# Variants of a minibinder against a DUF1269 protein

The target was a DUF1269 domain-containing protein from Actinomycetota.

Target sequence: MSIEVILIPIGIAAYSAYKERHRTDLCEGCRQTRITDPALLERTLVSLGATGVVVDFEGLVVTGQLGQDVVRFQLIGGAYLGRIDDSTDEATEAFVSAVDAEVGRLVQADKVDEMRTRAAQLGLVLVGEEVAEDGTVQLVFEEVEA

Starting binder: NWEDLDFNKNQFLRVTLTIKFLLGKAKIEKLIFIDGELVAEKEINLFESSESAWELELKIIEKKEANS

Here is the predicted structure of the unmutated complex.
């Protein structure tokens, strides 16, 4: 499998300069996430308690601080690969697993909000919302009485 | 088959959505009730457009209005 740098032409020169300054030729010690969108990644990191989250080079690199840890993500092959800088493989694996879990929760929450908004446009109101033990969300909508 | 059923404005529409996130998959199971009777069941991919997600309910509402 070949990596084609031409797929992100706008950010190529800035990304190359970033790599030289930071010595990050490849995301060494990184683990792949299921995240492809920089705004969603930023939201996910903030939700996990990260501060100072910076999206650089039009989304090619995202960094942040989680407690004393520096976390770093690079967009490679259409998905973000992430790590905890200067940490163990085990810590990075646990962190990326937490990122994947949290993004799932956020996407689910976004979908619930979207469904609620659209239902209201049809004259359906939310009358029940429950979260099951396994994390399943149940919503009940009813027609507004005439 | 709900398409063969006649609905009117005096019947009450209720929709239950079950949103489940399982190991990299997200699914929405929808159950549609008229006066407490299940009339339709649909599974929706969580990433499908919101417009298509409510198409069935819109059709039922329109049918109720036409028959009333």
């Amino acid at each position: 499998m070949s990596i084609e740098v031409i797929l992100i032409p706008i950010g190529i020169a800035a990304y190359s300069a970033y790599k030289e300054r930071h010595r990050t030729d490849l995301c060494e010690g990184c683990r792949q996430t299921r995240i492809t969108d920089p705004a969603l990644l930023e939201r996910t990191l903030v939700s996990l308690g990260a501060t100072g989250v910076v999206v650089d080079f039009e989304g090619l690199v995202v960094t942040g601080q989680l407690g004393q840890d520096v976390v770093r993500f690079q967009l490679i092959g259409g998905a973000y690969l992430g790590r905890i800088d200067d940490s163990t493989d085990e810590a990075t694996e646990a962190f990326v697993s937490a990122v994947d879990a949290e993004v799932g929760r956020l996407v689910q929450a976004d979908k619930v909000d979207e469904m609620r908004t659209r239902a209201a446009q049809l004259g359906l109101v939310l009358v029940g919302e429950e979260v099951a033990e396994d994390g399943t969300v149940q919503l009940v909508f009813e027609e507004v009485e005439a | 088959n709900w398409e063969d059923l006649d609905f009117n404005k005096n019947q009450f529409l209720r929709v239950t959505l079950t949103i489940k996130f399982l190991l990299g998959k997200a699914k929405i199971e929808k159950l549609i009730f008229i006066d407490g009777e299940l009339v339709a069941e649909k599974e929706i991919n969580l990433f499908e457009s919101s417009e298509s997600a409510w198409e069935l309910e819109l059709k039922i509402i329109e049918k109720k209005e036409a028959n009333s």

All structures and changes in binding described here were predicted, not measured.

## Variant 1

Glutamate 48 to tyrosine and tryptophan 54 to methionine on the binder: predicted binding fell far below the starting design's. No reliable pose emerged. Helical Trp54 had lain against the target's Met115, Arg118, Ala119, Leu122, Leu124 and Phe141, a patch that slender methionine probably could not cover. The replacement of loop residue Glu48, whose backbone had hydrogen-bonded to target Lys111, may also have mattered.

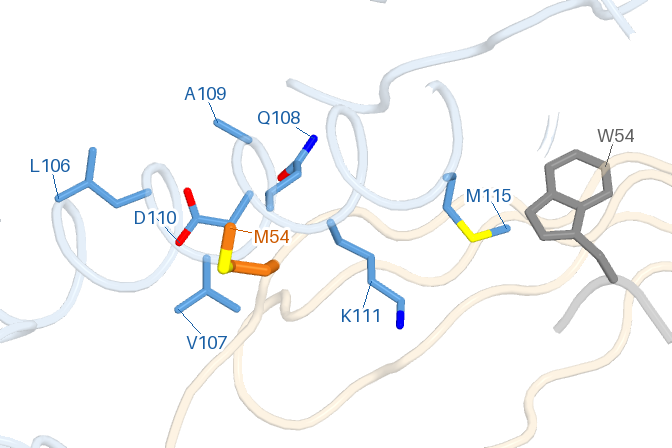
Tryptophan 54 to methionine, overlaid on the earlier pose, with the old side chain gray, the new orange, and target residues including Lys111 and Met115 blue. Here and below, any dashes link polar atoms that lie close in one sampled model; some don't hold up in repeat predictions, and the text doesn't count them.

## Variant 2

Grafting leucine 17 to isoleucine, lysine 20 to serine and tryptophan 54 to phenylalanine onto the running best loosened its predicted grip. Leu17, on the first strand, had touched target Met115, Leu139 and Phe141, while Lys20 was peripheral. Two side chains sharing one hydrophobic patch thus changed together, but an uncertain pose left the cause open.

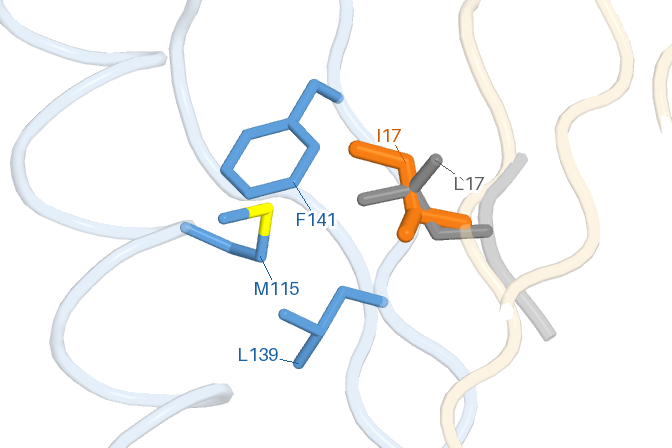
Leucine 17 to isoleucine, beside target Met115, Leu139 and Phe141.

## Variant 3

The binder with valine 15 to isoleucine and serine 50 to valine was expected to bind less avidly than the running best. It could not be placed reliably. Val15 had paired backbones with target Phe141, which isoleucine could also do in principle, whereas valine lacked the hydroxyl for Ser50's hydrogen bond to target Glu114.

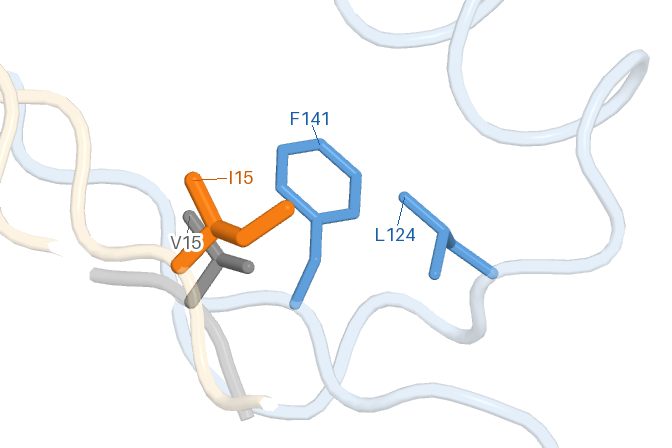
Valine 15 to isoleucine, beside target Leu124 and Phe141.

## Variant 4

Against the running best, leucine 17 to valine and leucine 58 to lysine were predicted to make a better binder, and both were carried forward. Val17 kept its backbone bond to target Leu139 and its contact with Phe141 but no longer reached Met115. Helical Lys58 still lay against target Leu122, perhaps offering its charged tip to water. These contacts did not explain the gain.

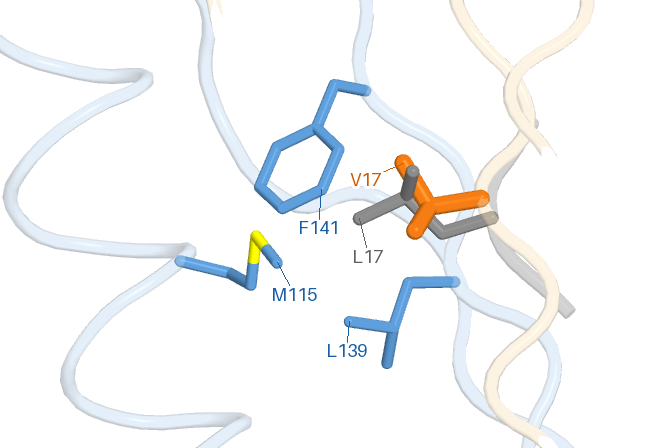
Leucine 17 to valine, beside target Met115, Leu139 and Phe141.

## Variant 5

The variant with valine 17 to isoleucine, isoleucine 19 to valine and leucine 22 to arginine was modelled as a severely compromised binder. Its pose was unresolved. Binder residues 17 and 19 had paired with the backbone of target Leu139 and Val137. Shortening Ile19 may have weakened packing, or the new arginine may have repelled target Arg34, which Leu22 had grazed.

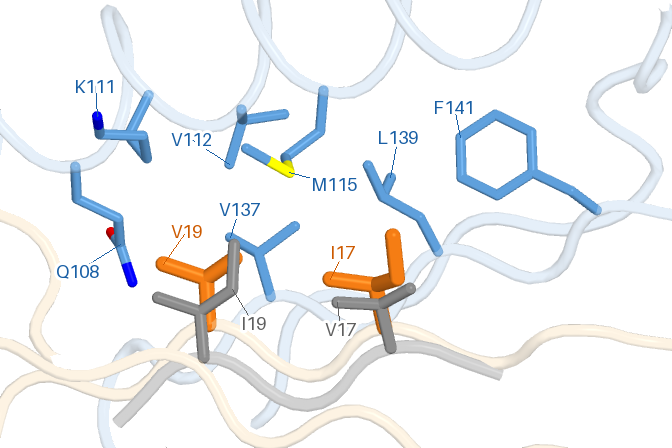
Isoleucine 19 to valine and valine 17 to isoleucine, near target Val112, Val137 and Leu139.

## Variant 6

Arginine 14 to tyrosine, leucine 46 to aspartate and glutamate 51 to aspartate rendered the binder far less potent in predicted binding. No dependable pose remained. Arg14 had rested on target Val140 and Glu142, and Leu46 on target Lys111, while Glu51 only brushed target Arg118. Losing the loop leucine's nonpolar surface was one plausible cost.

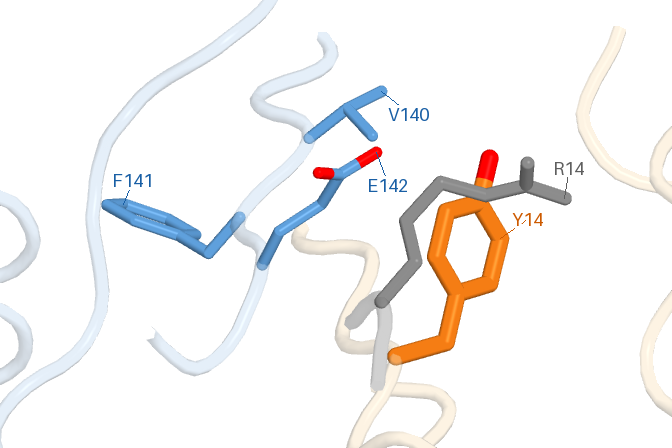
Arginine 14 to tyrosine, beside target Val140, Phe141 and Glu142.

## Variant 7

Isoleucine 19 to tyrosine, isoleucine 28 to glutamate and glutamate 57 to arginine on the binder: computed binding was sharply down against the running best. Placement was uncertain. Tyrosine may have crowded the strand pairing at target Val137, and glutamate put a charge where Ile28 had met target Met115. Glu57 had only skimmed target Leu122.

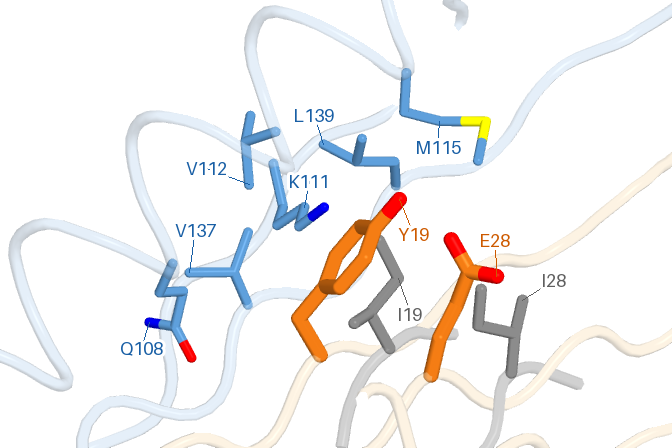
Isoleucine 19 to tyrosine and isoleucine 28 to glutamate, near target Lys111, Met115 and Val137.

## Variant 8

Grafting valine 17 to isoleucine, phenylalanine 21 to serine and leucine 23 to proline onto the running best greatly improved its predicted grip, and all three were kept. Ile17 restored contact with target Met115. Where Phe21 had leaned on the target helix, small, polar Ser21 hydrogen-bonded to its backbone at Gly104 and Arg105. Pro23 settled against target Arg34, possibly stiffening the loop, and neighbouring Gly24 bonded to target Asp100. Credit could not be divided, although Ile17 had also appeared in two weaker variants.

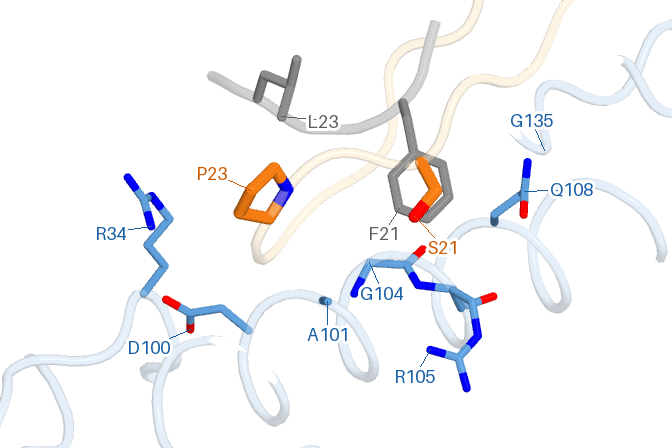
Phenylalanine 21 to serine and leucine 23 to proline, near target Arg34, Gly104 and Arg105.

## Variant 9

The binder with leucine 13 to tyrosine and glutamate 57 to tyrosine was expected to bind far less avidly than the running best. Tyr13 preserved strand pairing with target Glu143, but Tyr57 found no lasting partner. The pose shifted, perhaps to accommodate the rings, and the binder lost packing against target Arg105, Val107 and Gln108.

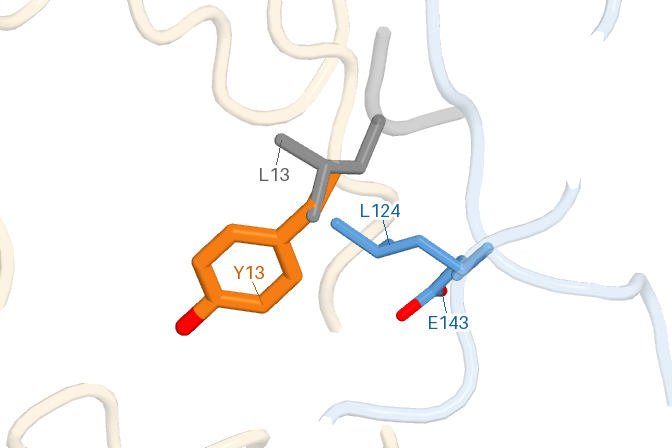
Leucine 13 to tyrosine, beside target Leu124 and Glu143.

## Variant 10

Against the running best, arginine 14 to lysine, threonine 16 to isoleucine and tryptophan 54 to phenylalanine were predicted to leave a poorer binder. Local contacts gave no explanation: all persisted, and Ile16 and Phe54 added target Val140 and Leu124, respectively. Elsewhere, binder Phe12 lost target Glu142, and binder Leu46 lost contacts with the target helix.

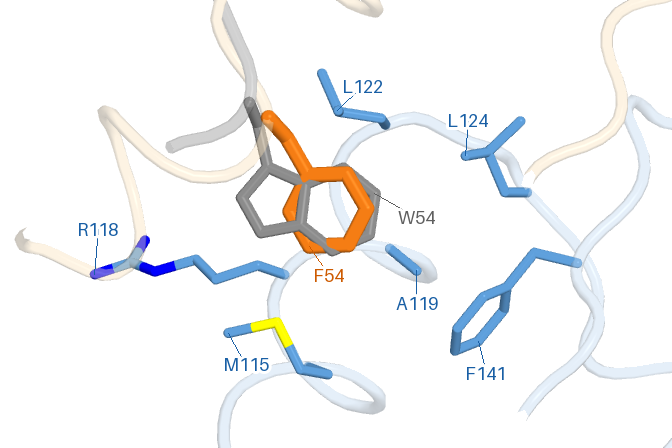
Tryptophan 54 to phenylalanine, near target Met115, Arg118 and Leu122.

## Variant 11

The variant with isoleucine 19 to asparagine and glycine 24 to lysine behaved in prediction as a much weaker binder. Ile19 had nestled among target Gln108, Lys111 and Val112 while pairing with Val137. In a different pose, polar Asn19 lay toward target Arg34 and Gly104, and Lys24 lacked glycine's backbone bond to target Asp100. Either loss could have displaced the binder.

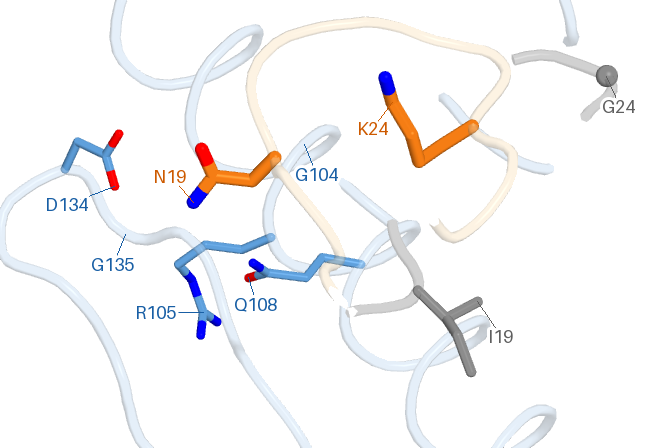
Isoleucine 19 to asparagine and glycine 24 to lysine near target Gly104 and Gln108, with the old binder overlaid on the new pose.

## Variant 12

Lysine 30 to phenylalanine and glutamate 57 to isoleucine rendered the binder more potent in predicted binding, and both joined the running best. On the second strand, Phe30 reached target Met115, where lysine had made no stable contact. Helical Ile57 packed against target Leu122, which glutamate had hardly reached. Together they probably covered more of the hydrophobic patch. Binder Ser21 meanwhile traded its hydrogen bonds with the target helix for one to target Arg34.

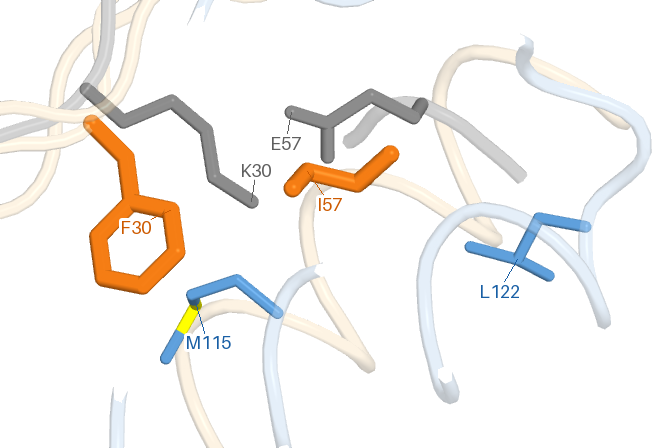
Glutamate 57 to isoleucine and lysine 30 to phenylalanine, beside target Met115 and Leu122.

## Variant 13

Phenylalanine 12 to proline, isoleucine 19 to leucine and serine 50 to threonine on the binder: predicted binding was about level, and the running best stood. Leu19 retained target Lys111, Val112 and Val137, suggesting that an equally large aliphatic residue fitted. Pro12 gave up target Glu142, while Thr50 exchanged target Lys111 for Glu114 and Met115.

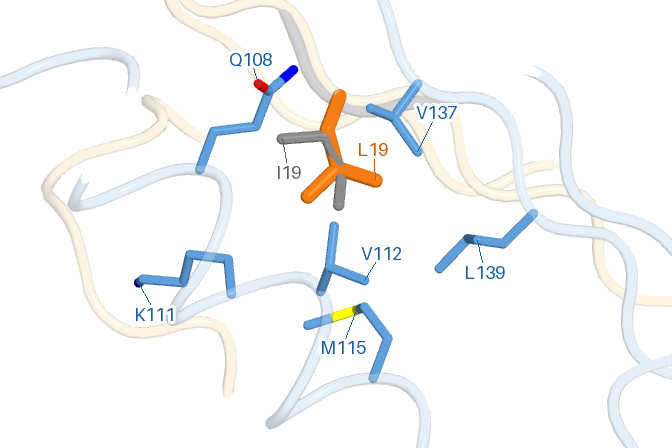
Isoleucine 19 to leucine, among target Lys111, Val112, Val137 and Leu139.

## Variant 14

Grafting glutamine 11 to arginine, isoleucine 19 to histidine and isoleucine 61 to leucine onto the running best weakened its modelled grip. Arg11 gained a salt bridge to target Glu143, and residue 61 moved from target Leu122 to Leu124. However, His19 left the site at target Val112, perhaps being too polar, and binder Leu13 paired with target Phe141 instead of Glu143, indicating a slipped strand.

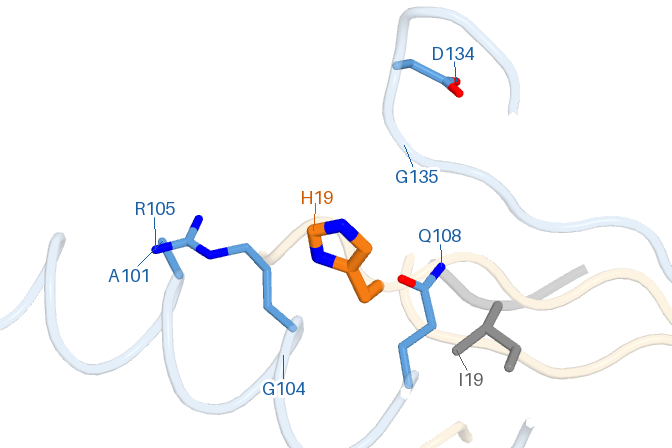
Isoleucine 19 to histidine near target Gly104, Arg105 and Gln108, with the old binder overlaid on the new pose.

## Variant 15

The binder with arginine 14 to phenylalanine and isoleucine 19 to serine was expected to bind less avidly than the running best. Phe14 held target Val140 but lost Glu142. The pose shifted, and Ser19, like asparagine and histidine, moved toward target Arg34 and Gly104, again suggesting a lost hydrophobic anchor.

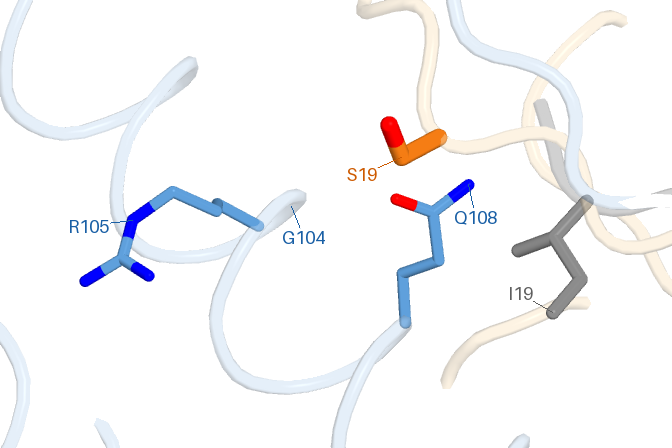
Isoleucine 19 to serine near target Gly104 and Gln108, with the old binder overlaid on the new pose.

## Variant 16

Against the running best, valine 15 to arginine and isoleucine 17 to methionine were predicted to leave a far poorer binder. Met17 kept isoleucine's partners, and Arg15 formed a salt bridge with target Glu143. Yet the pose shifted, possibly to fit the longer side chains, and binder Leu13 and Ile19 lost hydrogen bonds to target Glu143 and Gln108, respectively.

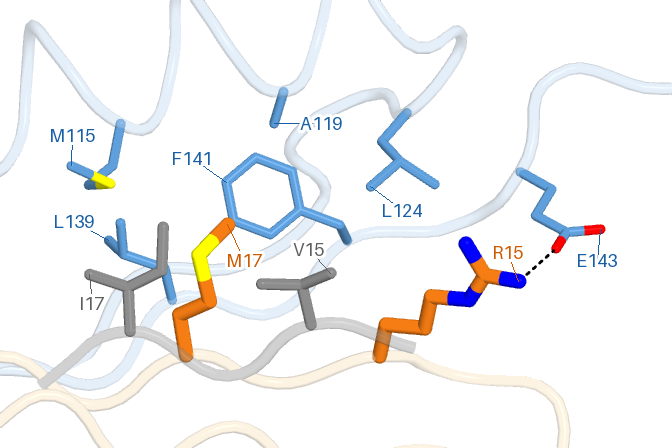
Isoleucine 17 to methionine and valine 15 to arginine, near target Met115, Phe141 and Glu143.

## What the predictions favored

Variant 12 was the overall best, far ahead of the start in predicted binding. It carried Ile17, Ser21, Pro23, Phe30, Ile57 and Lys58.

Final binder: NWEDLDFNKNQFLRVTITIKSLPGKAKIEFLIFIDGELVAEKEINLFESSESAWELIKKIIEKKEANS

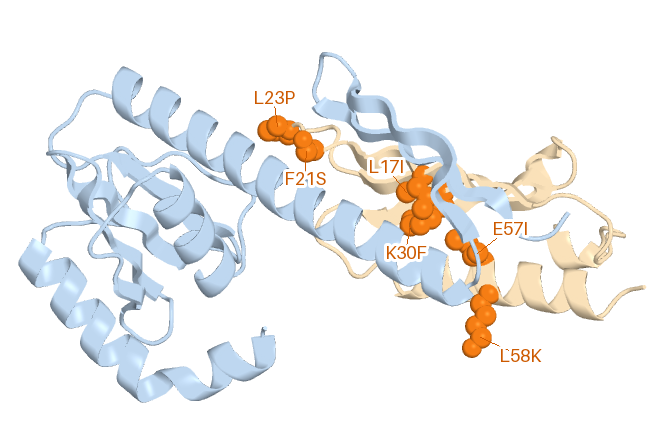
The final complex, with the target pale blue, the binder pale orange and side chains differing from the start as orange spheres.

The predictions favored a binder strand, residues 13 to 19, paired with target Val137 to Glu143, bearing valine at 15, isoleucine at 17 and isoleucine or leucine at 19. They favored small, polar Ser21 and rigid Pro23 in the following loop, and nonpolar cover from Phe30, Trp54 and Ile57 over target Met115 and Leu122.

They disfavored variants with polar or aromatic residues at binder position 19, smaller residues at 54, or acidic ones at 28 and 46, although none of these replacements was tested alone. New salt bridges did not compensate for disturbed strand pairing.